# Shaping a nanobody against an ArsR/SmtB family transcription factor

An arginine just past the end of a strand was the most distinctive residue of this site, offering a long, positively charged side chain and a loop backbone available for hydrogen bonding. It belonged to the target, an ArsR/SmtB family transcription factor from Haladaptatus. All structures and binding outcomes here were computed, and none came from an experiment.

Target sequence: MVQSESRRLDAVFSALSDRKRRRIIDHLSKETDGTATVSELAALSDDPTHSQVHLRHVHLPRLNETKLVEYDARSETVRYRGNQSLEKVISCCLDSDPAL

Starting nanobody: QVQLQESGGGLVQAGGSLRLSCAASERISSFSTVGWFRQGPGKEREFAAAIRLFNDYTYYADSVKGRFTISRDNDKNTVYLQMNSLKPDDTAVYYCAASEGYGGGGINNEAGYDYWGQGTQVTVSS

Residues are numbered sequentially along each chain, without an antibody numbering scheme. Initially, the binder's CDR1 loop met target Gln84 and Glu87 on a helix, CDR2 gathered around target Ser29 and Lys30, and CDR3 reached the target loops bearing Thr32 and Arg81. Each trial modified the best design so far, called the parent.

## Trial 1: Y102E+I107V

Y102E+I107V was predicted to enhance affinity compared with the parent. In CDR3, Tyr102 had rested against target Asn83 and hydrogen-bonded to it and to Arg81. Glu102 gave up the packing, kept a bond to Asn83 and paired its backbone with those of target Arg81 and Gly82. Binder Val107 held target Thr32 as isoleucine had. An acid may suit the neighborhood of Arg81, although neither substitution was tested alone. Both were carried forward.

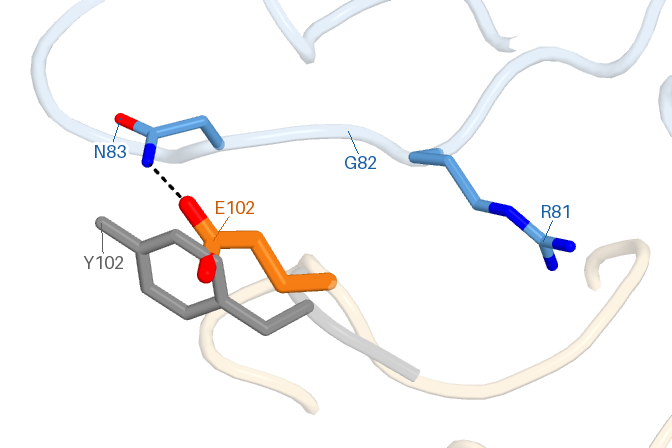
Y102E beside target Arg81, Gly82 and Asn83, with the old side chain gray, the new one orange and target residues blue. Only one of the repeated predictions is pictured each time, with dashes for its possible hydrogen bonds; the discussion ignores those that don't recur across predictions.

## Trial 2: R52Q+G105F

After R52Q+G105F, the modelled interface was plausibly far less stable. Arg52 in CDR2 had hydrogen-bonded to the backbone of target Ser29 and leaned on Tyr80, while Gly105 in CDR3 had grazed target Asp33, Tyr80 and Arg81. The variant could not be placed reliably on the target and was dropped. Losing the arginine, adding a bulky ring, or both could have been responsible.

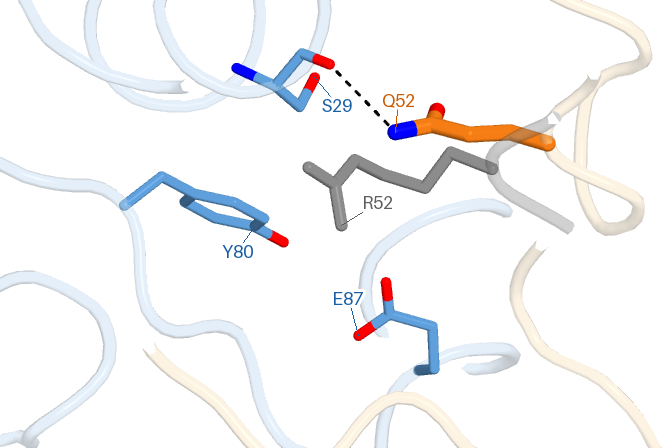
R52Q with target Ser29, Tyr80 and Glu87.

## Trial 3: R52V

R52V likely made the nanobody a much looser binder, according to the prediction. Again no dependable bound arrangement emerged, this time from changing binder Arg52 alone. Short, branched valine presumably lacked the reach and hydrogen-bond donors to engage target Tyr80 and Ser29, and the parent kept its arginine.

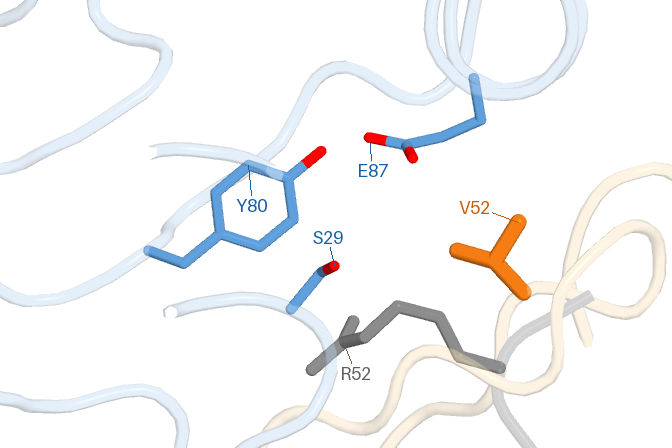
R52V with target Ser29, Tyr80 and Glu87.

## Trial 4: S32G+G106R

Variant S32G+G106R behaved computationally as a severely compromised binder. Ser32 in CDR1 had hydrogen-bonded to target Glu87, and Gly106 in CDR3 had paired backbones with target Asp33. The variant's placement was too uncertain to assign new contacts. Arginine may have crowded a close backbone approach, or glycine may have loosened CDR1. Neither was kept.

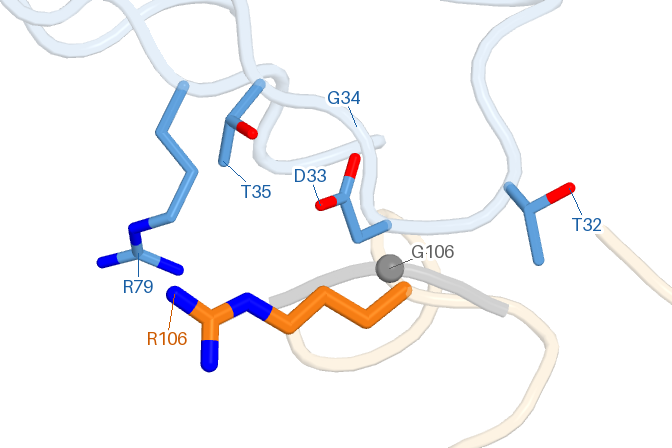
G106R near target Thr32, Asp33, Gly34, Thr35 and Arg79.

## Trial 5: S29D+T33S

Under S29D+T33S, predicted affinity went up. In CDR1, the backbone of binder Ser29 had bonded to target Gln84, whereas Asp29 only brushed target Lys88. Binder position 33 made no lasting contact as either threonine or serine. Attraction between the aspartate and lysine was conceivable, but the contacts did not explain the gain. Both substitutions entered the parent.

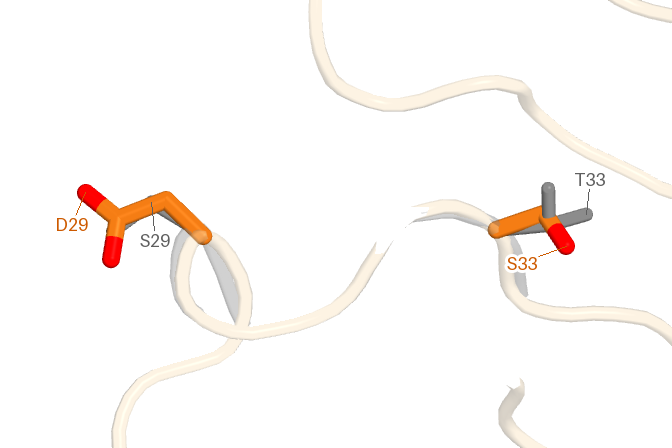
S29D+T33S, with no target residue near enough to be drawn.

## Trial 6: E100L

E100L was predicted to roughly preserve the parent's affinity. Both Glu100 and Leu100 in CDR3 formed a backbone hydrogen bond with the backbone of target Gln84. Such a bond uses no side-chain atoms, which probably explained why a very different residue was tolerated. The parent retained Glu100.

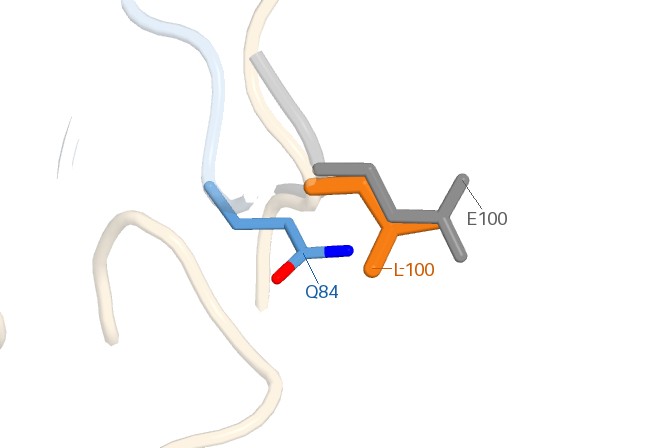
E100L beside target Gln84.

## Trial 7: S30Y+F31N

The computed interface after S30Y+F31N was plausibly much less stable. Ser30 and Phe31 in CDR1 had only skimmed target Gln84, and the variant yielded no trustworthy complex. Such light contacts did not account for the loss, so the pair may have disturbed the loop's own shape. It was discarded.

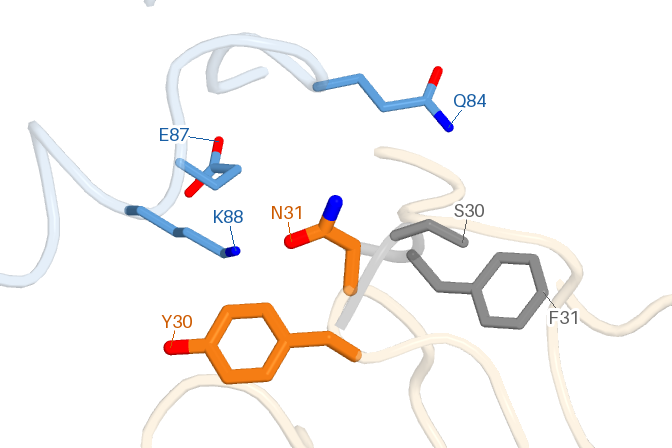
S30Y+F31N with target Gln84, Glu87 and Lys88.

## Trial 8: G105V

G105V likely made the modelled nanobody a tighter binder than its parent. Binder Gly105 had lightly touched target Asp33, Tyr80 and Arg81, and Val105 retained only the touch on Asp33. The gains appeared next door in CDR3: the Gly103 backbone now hydrogen-bonded to target Arg81, including its main chain, and the Gly104 backbone bonded to target Arg79. Valine permits fewer backbone conformations than glycine, so it may have steered this flexible stretch into a shape that fitted the target. It was carried forward.

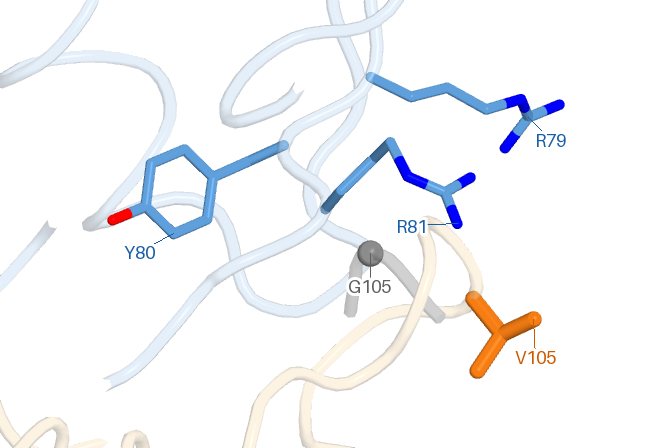
G105V alongside target Arg79, Tyr80 and Arg81.

## Trial 9: S32T+G101V

Variant S32T+G101V behaved as a compromised binder in the prediction. Binder Thr32 kept the bond to target Glu87 but moved its packing from Gln84 to Gly82 and Asn83. Binder Val101, like the glycine before it, made only faint contacts. Nearby, binder Glu102 transferred its backbone pairing from target Arg81 to Gly82, and binder Gly103 lost its bonds to Arg81. The new contacts apparently did not repay that loss, and the parent stood.

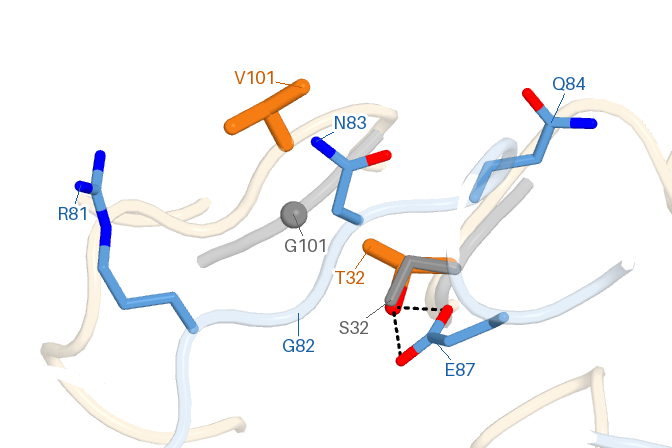
S32T+G101V with target Arg81, Gly82, Asn83, Gln84 and Glu87.

## Trial 10: G103D+G104R

Under G103D+G104R, computed affinity went down sharply. These CDR3 glycines had bonded through their backbones to target Arg81 and Arg79. Binder Asp103 scarcely reached Arg81, while binder Arg104 formed a salt bridge with target Glu70 but also lay against the similarly charged Arg81. Lost backbone bonds and charge repulsion probably outweighed the salt bridge. The pair was not kept.

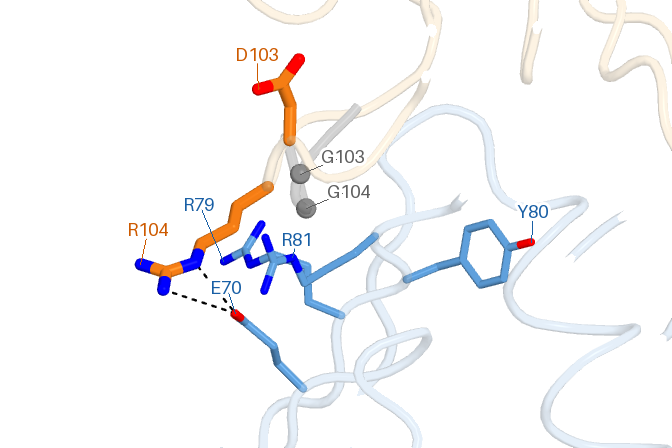
G103D+G104R with target Glu70, Arg79, Tyr80 and Arg81.

## Trial 11: Y59H+E102Y

Y59H+E102Y was predicted to reduce affinity relative to the parent. Tyr59 in CDR2 had bonded to the backbone of target Ser29 and lain across Lys30, Glu31 and Thr32. The shorter His59 bonded to target Thr32 instead and lost contact with Glu31. Restoring binder Tyr102 brought back packing against target Asn83, but its backbone bond to Arg81 no longer involved the target's main chain, and binder Gly103 lost its bonds there. Either substitution could have caused the decline, and neither was retained.

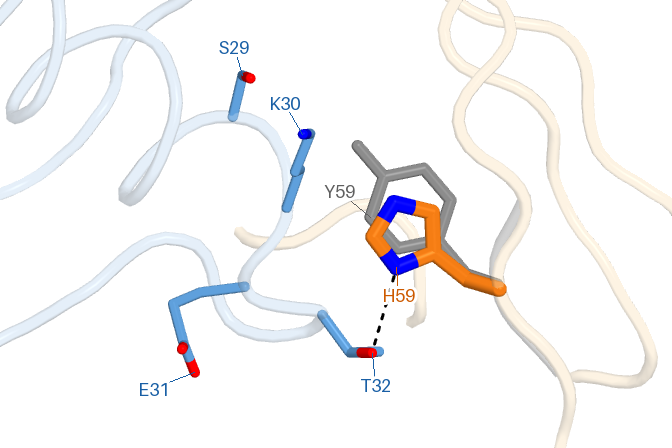
Y59H beside target Ser29, Lys30, Glu31 and Thr32.

## Trial 12: F54Y+Y59F

After F54Y+Y59F, the predicted interface was plausibly far less stable. Binder Phe54 had nestled against target Ser29, Glu87, Ser91 and Leu94, whereas Tyr54 reached only Glu87 and Ser91. Binder Phe59 kept the tyrosine's packing but had no hydroxyl to bond with target Ser29.

Elsewhere, binder Ser32, Arg52 and Asn55 lost contacts with target Gln84, Tyr80 and Ser29, respectively, although binder Arg52 and Glu100 gained hydrogen bonds. A hydroxyl may have been unwelcome near the nonpolar Leu94, needed at binder position 59, or both. The parent was unchanged.

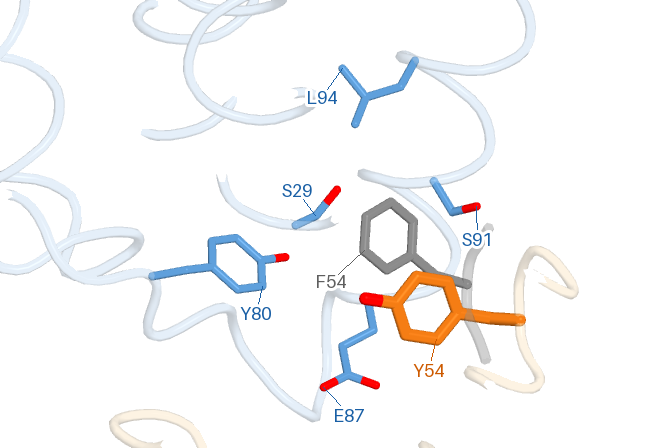
F54Y among target Ser29, Tyr80, Glu87, Ser91 and Leu94.

## Trial 13: G106S

G106S was expected to make the nanobody a much looser binder. In this parent, Gly106 had lightly touched target Thr32, Asp33 and Gly34. Ser106 pressed against Asp33, and the binder shifted on the target. Binder Asp29 gained a salt bridge with target Lys88, and binder Arg52 traded target Tyr80 for bonds to the backbones of Glu31 and Thr32. Binder Ser32 lost target Gln84 and Glu87. Even a small side chain seemed hard to accommodate here, so glycine stayed.

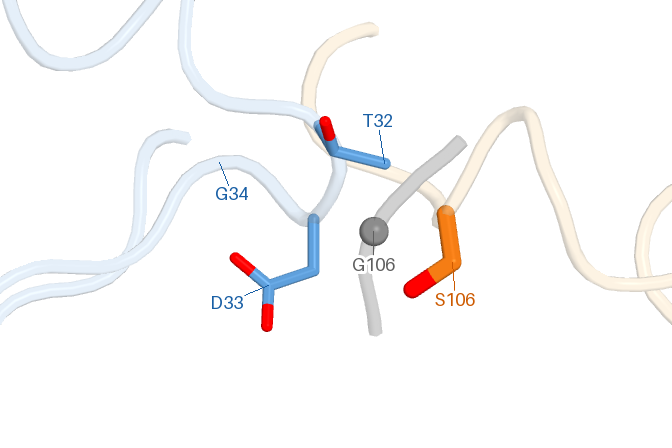
G106S beside target Thr32, Asp33 and Gly34.

## Trial 14: E102W

Variant E102W behaved as a greatly compromised binder in the model. Trp102 kept the backbone pairing with target Arg81, but binder Gly103 lost a bond to that residue and binder Tyr59 lost its packing against target Glu31. These modest changes only partly explained so large a drop. Added bulk or lost negative charge may have mattered, consistent with both comparisons involving Tyr102. Glu102 remained.

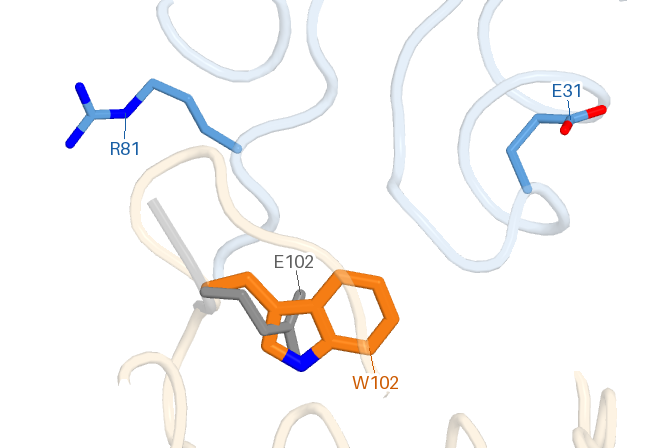
E102W with target Glu31 and Arg81.

## Trial 15: S32A

Under S32A, predicted affinity held about steady. Binder Ala32 still rested against target Gln84 but could not hydrogen-bond to Glu87, while binder Arg52 gained packing and a hydrogen bond with target Ser29. The serine's bond was therefore probably dispensable or compensated. The parent kept Ser32.

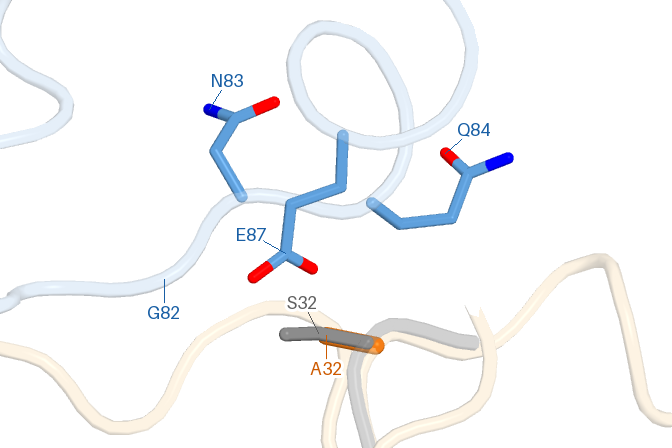
S32A with target Gly82, Asn83, Gln84 and Glu87.

## Trial 16: D29E

D29E was predicted to leave affinity close to the parent's. Binder Asp29 and Glu29 each made only glancing contact with target Lys88, suggesting that the length of the acid mattered little at this edge of the interface. Asp29 was retained.

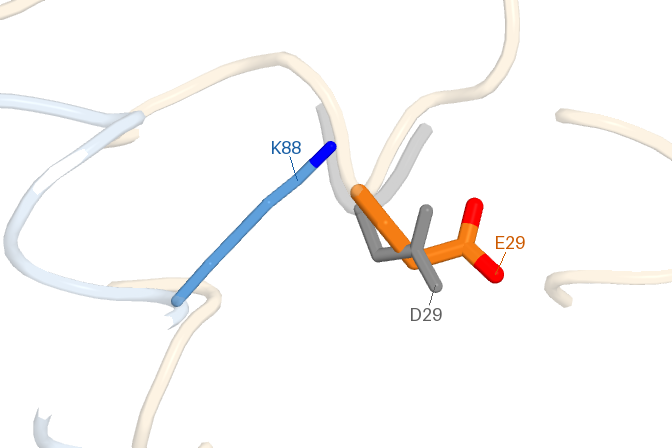
D29E near target Lys88.

## The resulting design

The best design was the one formed in trial 8, carrying S29D+T33S+Y102E+G105V+I107V. It was predicted to bind far better than the starting nanobody, and its interface was modelled with confidence.

Final sequence: QVQLQESGGGLVQAGGSLRLSCAASERIDSFSSVGWFRQGPGKEREFAAAIRLFNDYTYYADSVKGRFTISRDNDKNTVYLQMNSLKPDDTAVYYCAASEGEGGVGVNNEAGYDYWGQGTQVTVSS

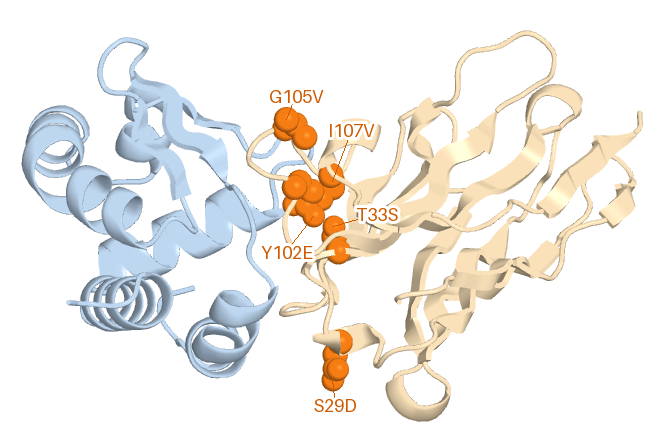
The whole final complex, with the target pale blue, the binder pale orange and side chains differing from the start as orange spheres.

## What this target wants from a binder

The predictions favored a CDR3 that bound largely through its backbone, with binder Glu100 meeting target Gln84, Glu102 and Gly103 meeting target Arg81, Gly104 meeting target Arg79, and Val107 meeting target Thr32. Within that loop, they favored valine at 105, glutamate over aromatics at 102, and glycine at 106. Glycine also looked safest at 101, 103 and 104, though these were changed only in paired substitutions.

In CDR2, the favored arrangement placed the long Arg52 against target Tyr80, the nonpolar Phe54 against the target helices near Leu94, and the Tyr59 hydroxyl by the backbone of target Ser29. Binder Asn55 and Tyr57, like Asn108 in CDR3, made contacts but were never varied.

The binder tolerated either acid at 29, alanine at 32 and leucine at 100. The predictions argued against shortening Arg52, crowding the remaining CDR3 glycines at the interface, bringing positive charge beside target Arg81, or jointly altering binder Phe54 and Tyr59 or binder Ser30 and Phe31.